# Side-chain requirements of a minibinder against an Aquificota TRX domain

A site that mixes aromatic side chains, exposed backbone and charged groups poses a chemical problem: a binder must cover the nonpolar surface without depriving polar groups of their partners. Here such a site spans strand, loop and helical segments of the spermatogenesis-associated protein 20-like TRX domain-containing protein from Aquificota.

Target sequence: MRSVVVFLLLVFSISYGDVKWYGLNDGFKKAQKEKKLVMIYIYSPKCHYCKEMDATTFKDKKVQDTINRYFVPIKVRKCSEDGMFVRAEYGYLGTPTFHFITPTGEKIKSIFGAWPKEDFLKILKYFYSGAYKTKPMTEYFMEEQ

Starting 63-residue minibinder: SALDKYKGNRKELRVMFLVKNDLAEGSVEDVEAYQKDLSKGSGVSLKTVRKIYSDVKKELAEQ

A model of the two together, with the target as the first chain:
Amino acid sequence: MRSVVVFLLLVFSISYGDVKWYGLNDGFKKAQKEKKLVMIYIYSPKCHYCKEMDATTFKDKKVQDTINRYFVPIKVRKCSEDGMFVRAEYGYLGTPTFHFITPTGEKIKSIFGAWPKEDFLKILKYFYSGAYKTKPMTEYFMEEQ
Amino acid sequence: SALDKYKGNRKELRVMFLVKNDLAEGSVEDVEAYQKDLSKGSGVSLKTVRKIYSDVKKELAEQ
Repeated sequence: MRSVVVFLLLVFSISYGDVKWYGLNDGFKKAQKEKKLVMIYIYSPKCHYCKEMDATTFKDKKVQDTINRYFVPIKVRKCSEDGMFVRAEYGYLGTPTFHFITPTGEKIKSIFGAWPKEDFLKILKYFYSGAYKTKPMTEYFMEEQ
Repeated sequence: SALDKYKGNRKELRVMFLVKNDLAEGSVEDVEAYQKDLSKGSGVSLKTVRKIYSDVKKELAEQ
């Protein structure tokens, strides 16, 4: 005799591992449709800080879940056609550069540096919470909990 | 070169990144207040913060 009741649970979108990097055009289409912020990551193969972030910060589960939930992440190689376009359109601060952009394509802020997971989570929250609309990032970053 | 100078200390490297980002955007209006606040918030001495600020400003001007 079977007494098992199968119930379908609502499953919210969660990270399934690595950051879900999009191409430039597809990423912007997704961001516009879903009304999500864009995070462009400009990297190069010989960039030591990029390798460090790829192996550490971007492997952290909380970082992955946060990026995949609140942003459309786009990864572009510095010297590719898409990389040269992004550098001309949004600027370039060296590798790695992160551009945080509205769903409509307006740049909010560019950020340079290799950030440990704790620091990068603060940066991500600065954008997805909307705090960027009311205070500078360095002020937000230095505040006590 | 500022990167090479400060990469050996995580707090100083963090300050260097914050300064580079803020100077590249031209968002620093009151330099002394900025440096004092950054020193207090980062735990890096004011002397070192001022040195980092000067080094980064010089590098950006050379671009």

Each variant carries one mutation and is compared with the current lead, which is initially the starting design. All structures and effects on binding are computed by a predictive model, and none is measured.

## The target's central loop and Tyr49

After mutation of Phe17 to Ala, the binder is predicted to hold the target more loosely than the current lead does. Phe17, in binder helix 2, lies against target Phe112, Gly113, Ala114 and Trp115, where a strand runs into a loop. The model cannot place the alanine variant reliably, but a methyl group probably covers too little of this surface. Phe17 stays.

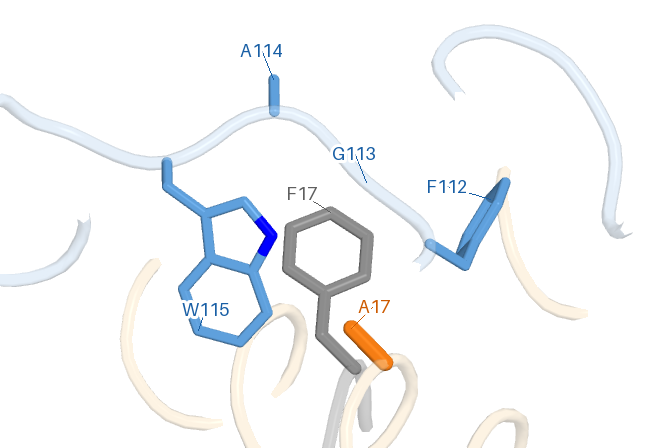
Binder Phe17 to Ala beside target Phe112, Gly113, Ala114 and Trp115, with the old side chain gray, the new one orange and target residues blue. These views use one predicted model apiece and draw its polar contacts as dashes; the description keeps to bonds found in a majority of the models.

Mutating Leu3 to Tyr leaves the predicted hold on the target far tighter. In binder helix 1, leucine touches only target Tyr49, whereas tyrosine also reaches Ala114. Elsewhere, binder Arg14 gains packing against target Asp119, and binder Ser42 against target Met142. The larger ring may seat the binder better by bridging helix and loop. This variant becomes the current lead.

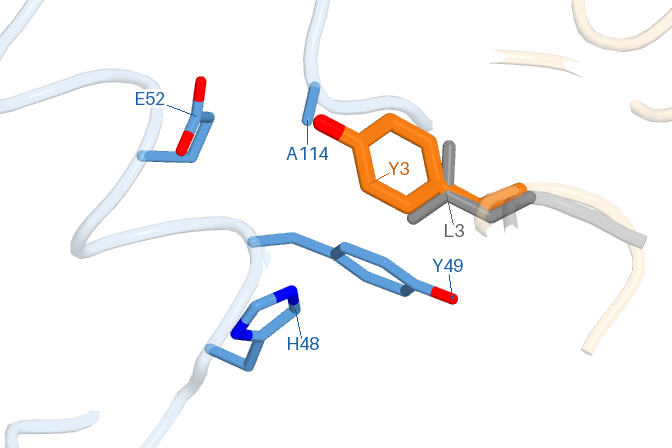
Binder Leu3 to Tyr near target Tyr49 and Ala114, with the old binder laid onto the new pose.

By the model's reckoning, the Phe17 to Val variant is a far weaker binder than the current lead. Valine keeps target Trp115 but trades Gly113 and Ala114 for Pro116 and Asp119. Binder Tyr3 loses target Tyr49, and binder Arg14 approaches the like-charged target Lys122, although binder Arg10 gains a salt bridge to target Asp119. Together with alanine, valine suggests that this loop needs a broad side chain.

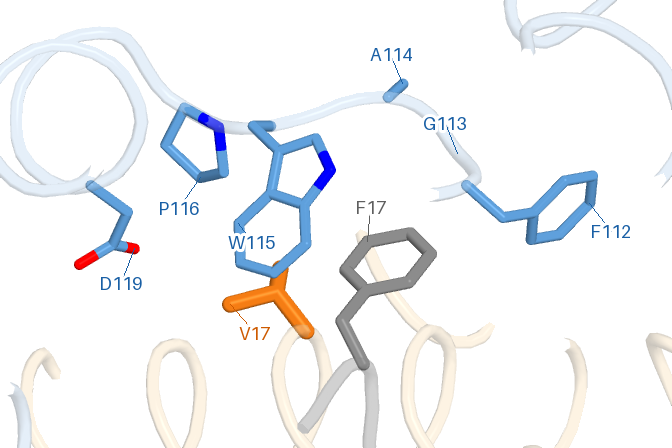
Binder Phe17 to Val with target Gly113, Ala114, Trp115, Pro116 and Asp119.

With Tyr3 changed to Glu, the computed affinity moves sharply downward. Tyrosine rests on target Tyr49 and Ala114, while the glutamate variant has no dependable bound arrangement. Loss of the ring is a likely cause, and repulsion from nearby target Glu52 may add to it.

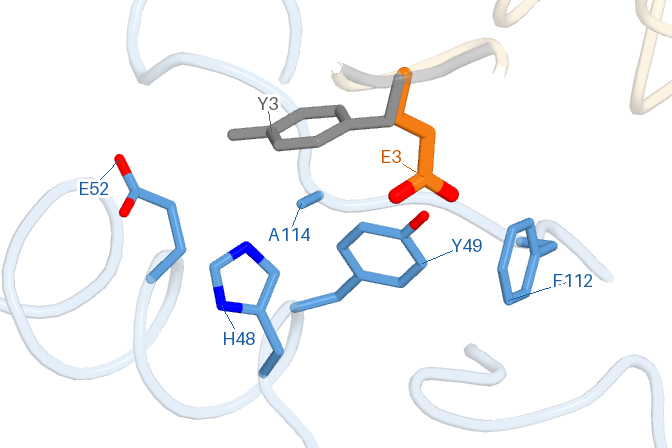
Binder Tyr3 to Glu, laid onto the earlier pose, near target Tyr49, Glu52 and Ala114.

## The target's C-terminal helix and the His48 edge

After mutation of Leu18 to Glu, the binder is expected to grip far more loosely than the current lead. Leu18, in binder helix 2, sits against Thr138 and Phe141 of the target's C-terminal helix. No trustworthy complex emerges with glutamate, plausibly because it is costly to strip water from a carboxylate beside a phenyl ring.

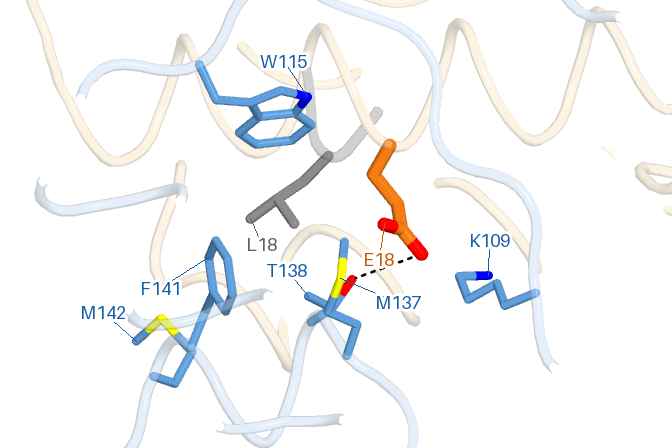
Binder Leu18 to Glu with target Trp115, Thr138 and Phe141.

Changing Asp4 to Glu leaves the modelled hold about as it was. Aspartate at this helix 1 position has no lasting contact with the target, and the longer glutamate only grazes target His48. The charge is preserved and little surface is added, which probably explains the indifference. The current lead keeps Asp4.

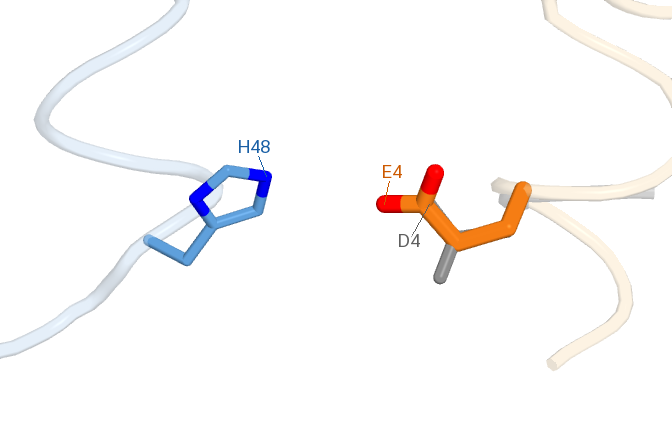
Binder Asp4 to Glu beside target His48.

The model rates the Tyr3 to Asp variant a far weaker binder than the current lead. Aspartate touches and hydrogen-bonds to target Tyr49 but does not reach Ala114. Binder Phe17 gains target Tyr49 and Phe112, while binder Leu13 and Ser42 lose target Pro116 and Met142, respectively. Both acids fare poorly at position 3, suggesting that a hydrogen bond cannot replace the coverage of a ring.

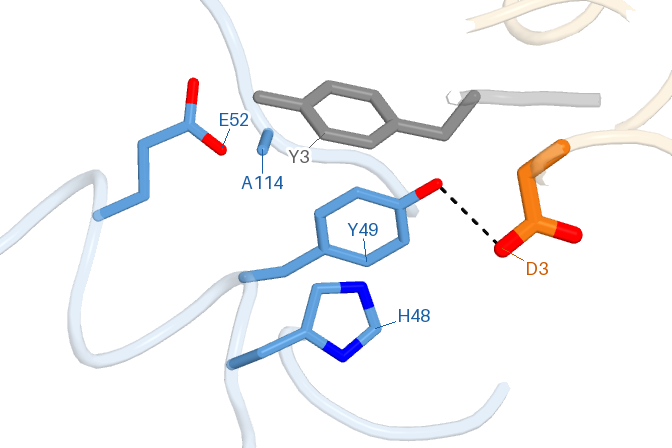
Binder Tyr3 to Asp with target His48, Tyr49, Glu52 and Ala114.

## Around target Met142

With Gly41 mutated to Phe, the predicted affinity falls steeply. Glycine, in binder helix 3, only brushes target Met142. Phenylalanine packs against that residue, and binder Tyr3 gains a hydrogen bond to target Glu52. These added contacts do not explain the decline.

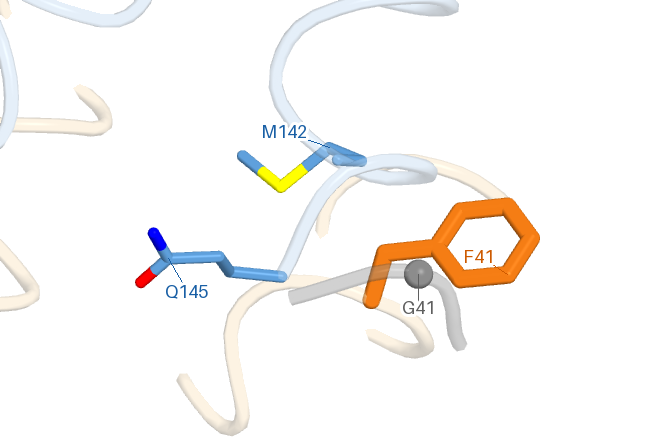
Binder Gly41 to Phe beside target Met142 and Gln145.

After mutation of Gly41 to Ser, the modelled binder holds on far more loosely than the current lead. Glycine's glancing contact with target Met142 gives way to a complex too uncertain to interpret. Since both a small polar side chain and a large aromatic one are disfavored, this position may need the close approach or backbone freedom that glycine allows.

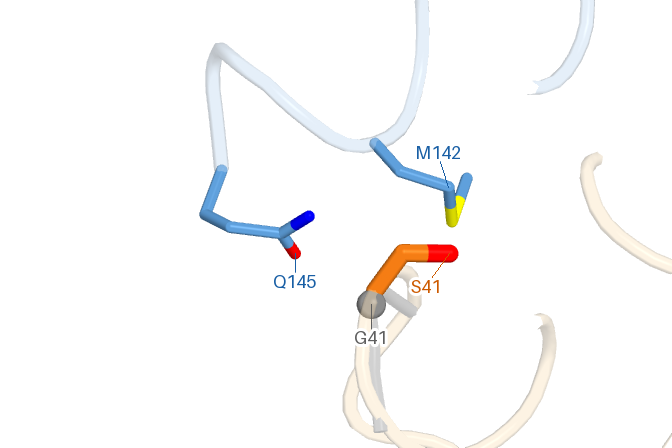
Binder Gly41 to Ser, laid onto the earlier pose, near target Met142 and Gln145.

## The target's strand edge and the flanking surfaces

Mutating Asn21 to Gln leaves the predicted hold far looser. Asn21, in binder helix 2, lies against target Ile111 and Phe112 and hydrogen-bonds to the Phe112 backbone. Glutamine offers the same amide, yet the model finds no reliable placement for the variant. The extra methylene probably carries the amide past its backbone partner.

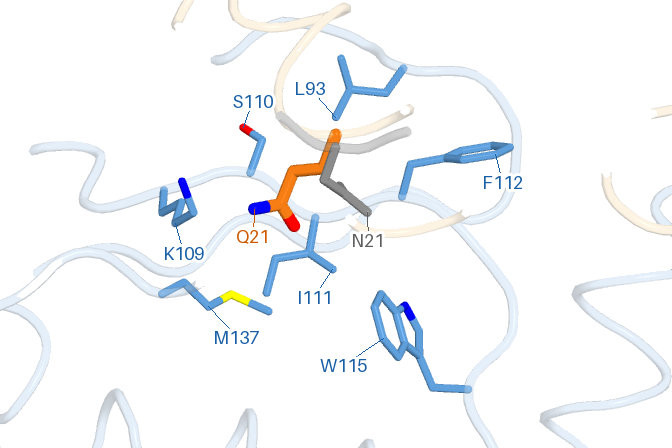
Binder Asn21 to Gln with target Ser110, Ile111, Phe112 and Trp115.

By the model's reckoning, the Asp37 to Met variant is a stronger binder than the current lead. Aspartate in binder helix 3 makes no persistent target contact, whereas methionine reaches target Thr138 and Met142. Binder Phe17 also picks up target Phe112. A flexible, nonpolar side chain appears to extend the packing along the target helix. This variant, which retains Tyr3, becomes the current lead.

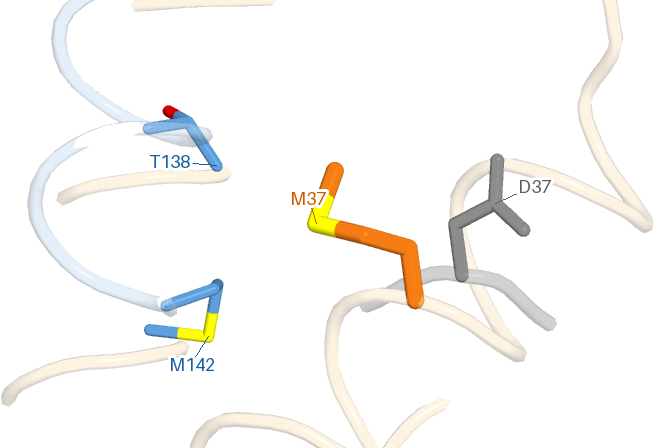
Binder Asp37 to Met beside target Thr138 and Met142.

With Lys40 changed to Arg, the computed affinity hardly moves. Neither side chain engages the target steadily from this spot in binder helix 3, so exchanging one positive group for another presumably alters little. Lys40 is retained.

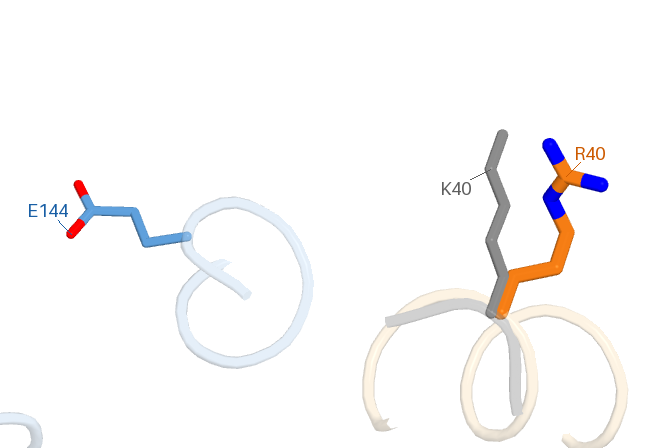
Binder Lys40 to Arg near target Glu144.

After mutation of Glu25 to Ser, the binder is predicted to hold on about as tightly as the current lead. Glu25, in binder helix 2, forms a salt bridge with target Lys109, and serine replaces it with no stable contact. Ion pairs open to water often contribute little net energy, which may apply here. The current lead keeps Glu25.

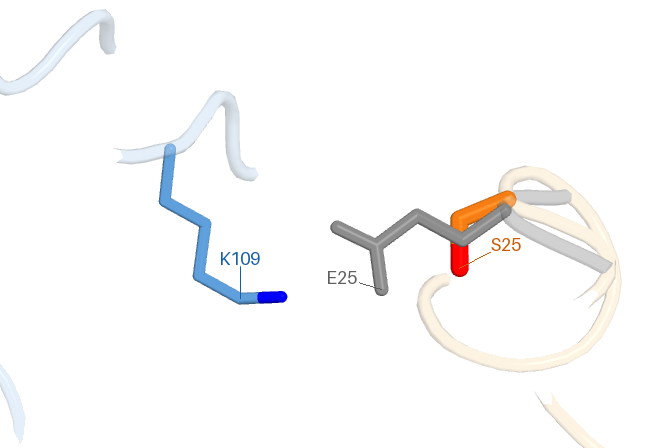
Binder Glu25 to Ser beside target Lys109.

Changing Asn21 to Val leaves the expected hold looser. Valine touches target Leu93, Ser110, Ile111 and Phe112, but its side chain cannot make asparagine's hydrogen bond to the Phe112 backbone. Binder Lys20 gains packing and a backbone hydrogen bond at target Leu93, while binder Leu13 loses target Pro116. Taken with glutamine, this suggests that a precisely placed amide matters more here than wider packing.

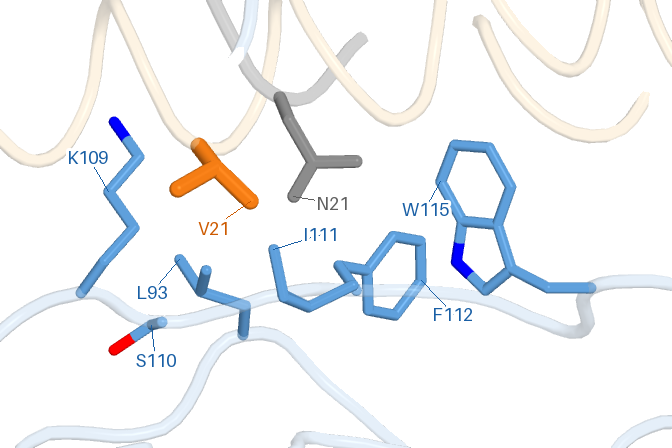
Binder Asn21 to Val with target Leu93, Ser110, Ile111 and Phe112.

## Around target Trp115 and Phe112

The model rates the Leu18 to Tyr variant a far weaker binder than the current lead. In that lead, leucine nestles among target Trp115, Thr138 and Phe141. The tyrosine variant cannot be positioned with confidence, perhaps because its long, rigid ring does not fit this space.

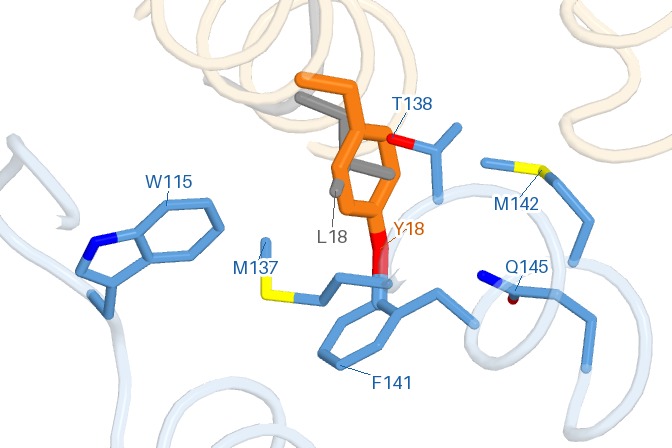
Binder Leu18 to Tyr with target Trp115, Thr138, Phe141 and Met142.

With Leu18 mutated to Met, the predicted affinity drops sharply. Methionine keeps leucine's partners and adds target Met137, but binder Leu13 and Arg14 lose their packing against target Pro116 and Asp119, respectively. The local contacts alone do not account for so large a fall. With glutamate and tyrosine also disfavored, leucine's branched shape seems to matter in addition to its nonpolar character.

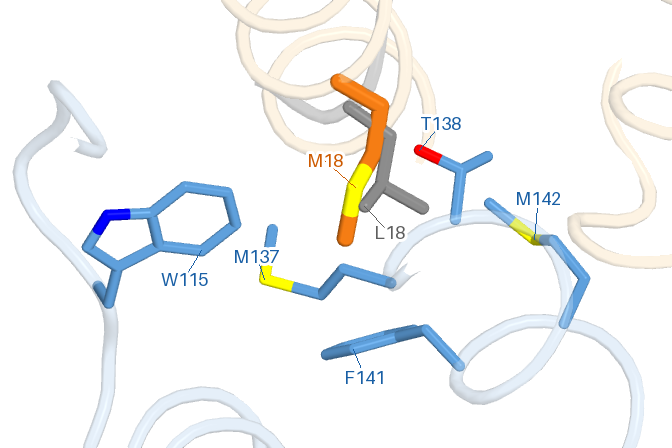
Binder Leu18 to Met with target Trp115, Met137, Thr138 and Phe141.

After mutation of Lys20 to Leu, the binder is predicted to hold the target more tightly than the current lead does. Both residues lean on target Phe112 from binder helix 2. With leucine, binder Asn21 and Ala24 also pack against Phe112, and binder Tyr3 hydrogen-bonds to target Glu52, although binder Phe17 and Leu38 lose target Phe112 and Met142, respectively. An uncharged neighbor probably suits the phenyl ring better. The mutation is carried forward.

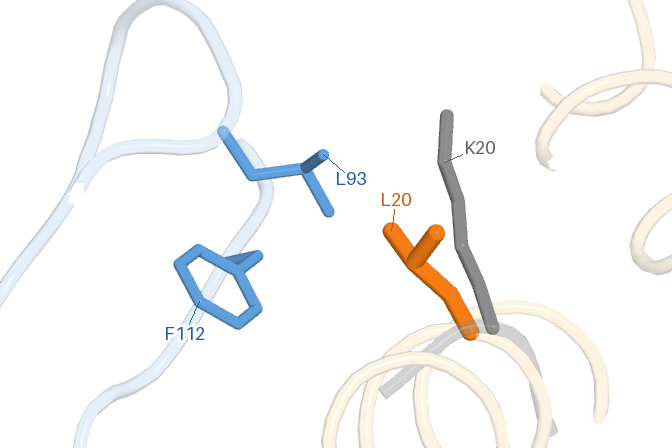
Binder Lys20 to Leu beside target Leu93 and Phe112.

## The interface as a whole

The best design of the series combines Leu3 to Tyr, Asp37 to Met and Lys20 to Leu. It is predicted to bind far better than the starting design, and its interface is modelled with confidence.

Final sequence: SAYDKYKGNRKELRVMFLVLNDLAEGSVEDVEAYQKMLSKGSGVSLKTVRKIYSDVKKELAEQ

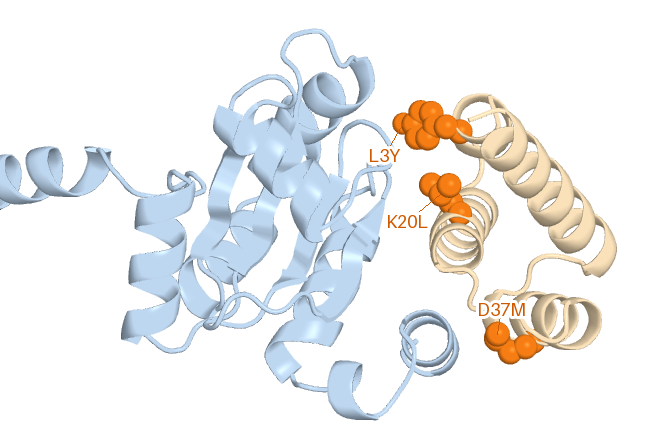
The final complex, with the target pale blue, the binder pale orange and the side chains that differ from the start as orange spheres.

The predictions favor an interface carried by binder helix 2. They call for a broad aromatic side chain at position 17 over the target's Gly113 to Trp115 loop, and leucine at 18 among target Trp115, Thr138 and Phe141. Asparagine at 21 supplies a hydrogen bond to the backbone of target Phe112, while a nonpolar residue at 20 packs against the same residue. On the flanks, the predictions favor tyrosine at 3 against target Tyr49, and methionine at 37 against target Thr138 and Met142.

Binder positions 4, 25 and 40 tolerate the substitutions tried, including removal of a salt bridge. The changes to avoid, on these predictions, are acids at 3 or 18, small side chains at 17, and replacement of Gly41. Even conservative exchanges at Leu18 and Asn21 are disfavored, so the center of this site appears to demand the matching shape as well as the matching chemistry.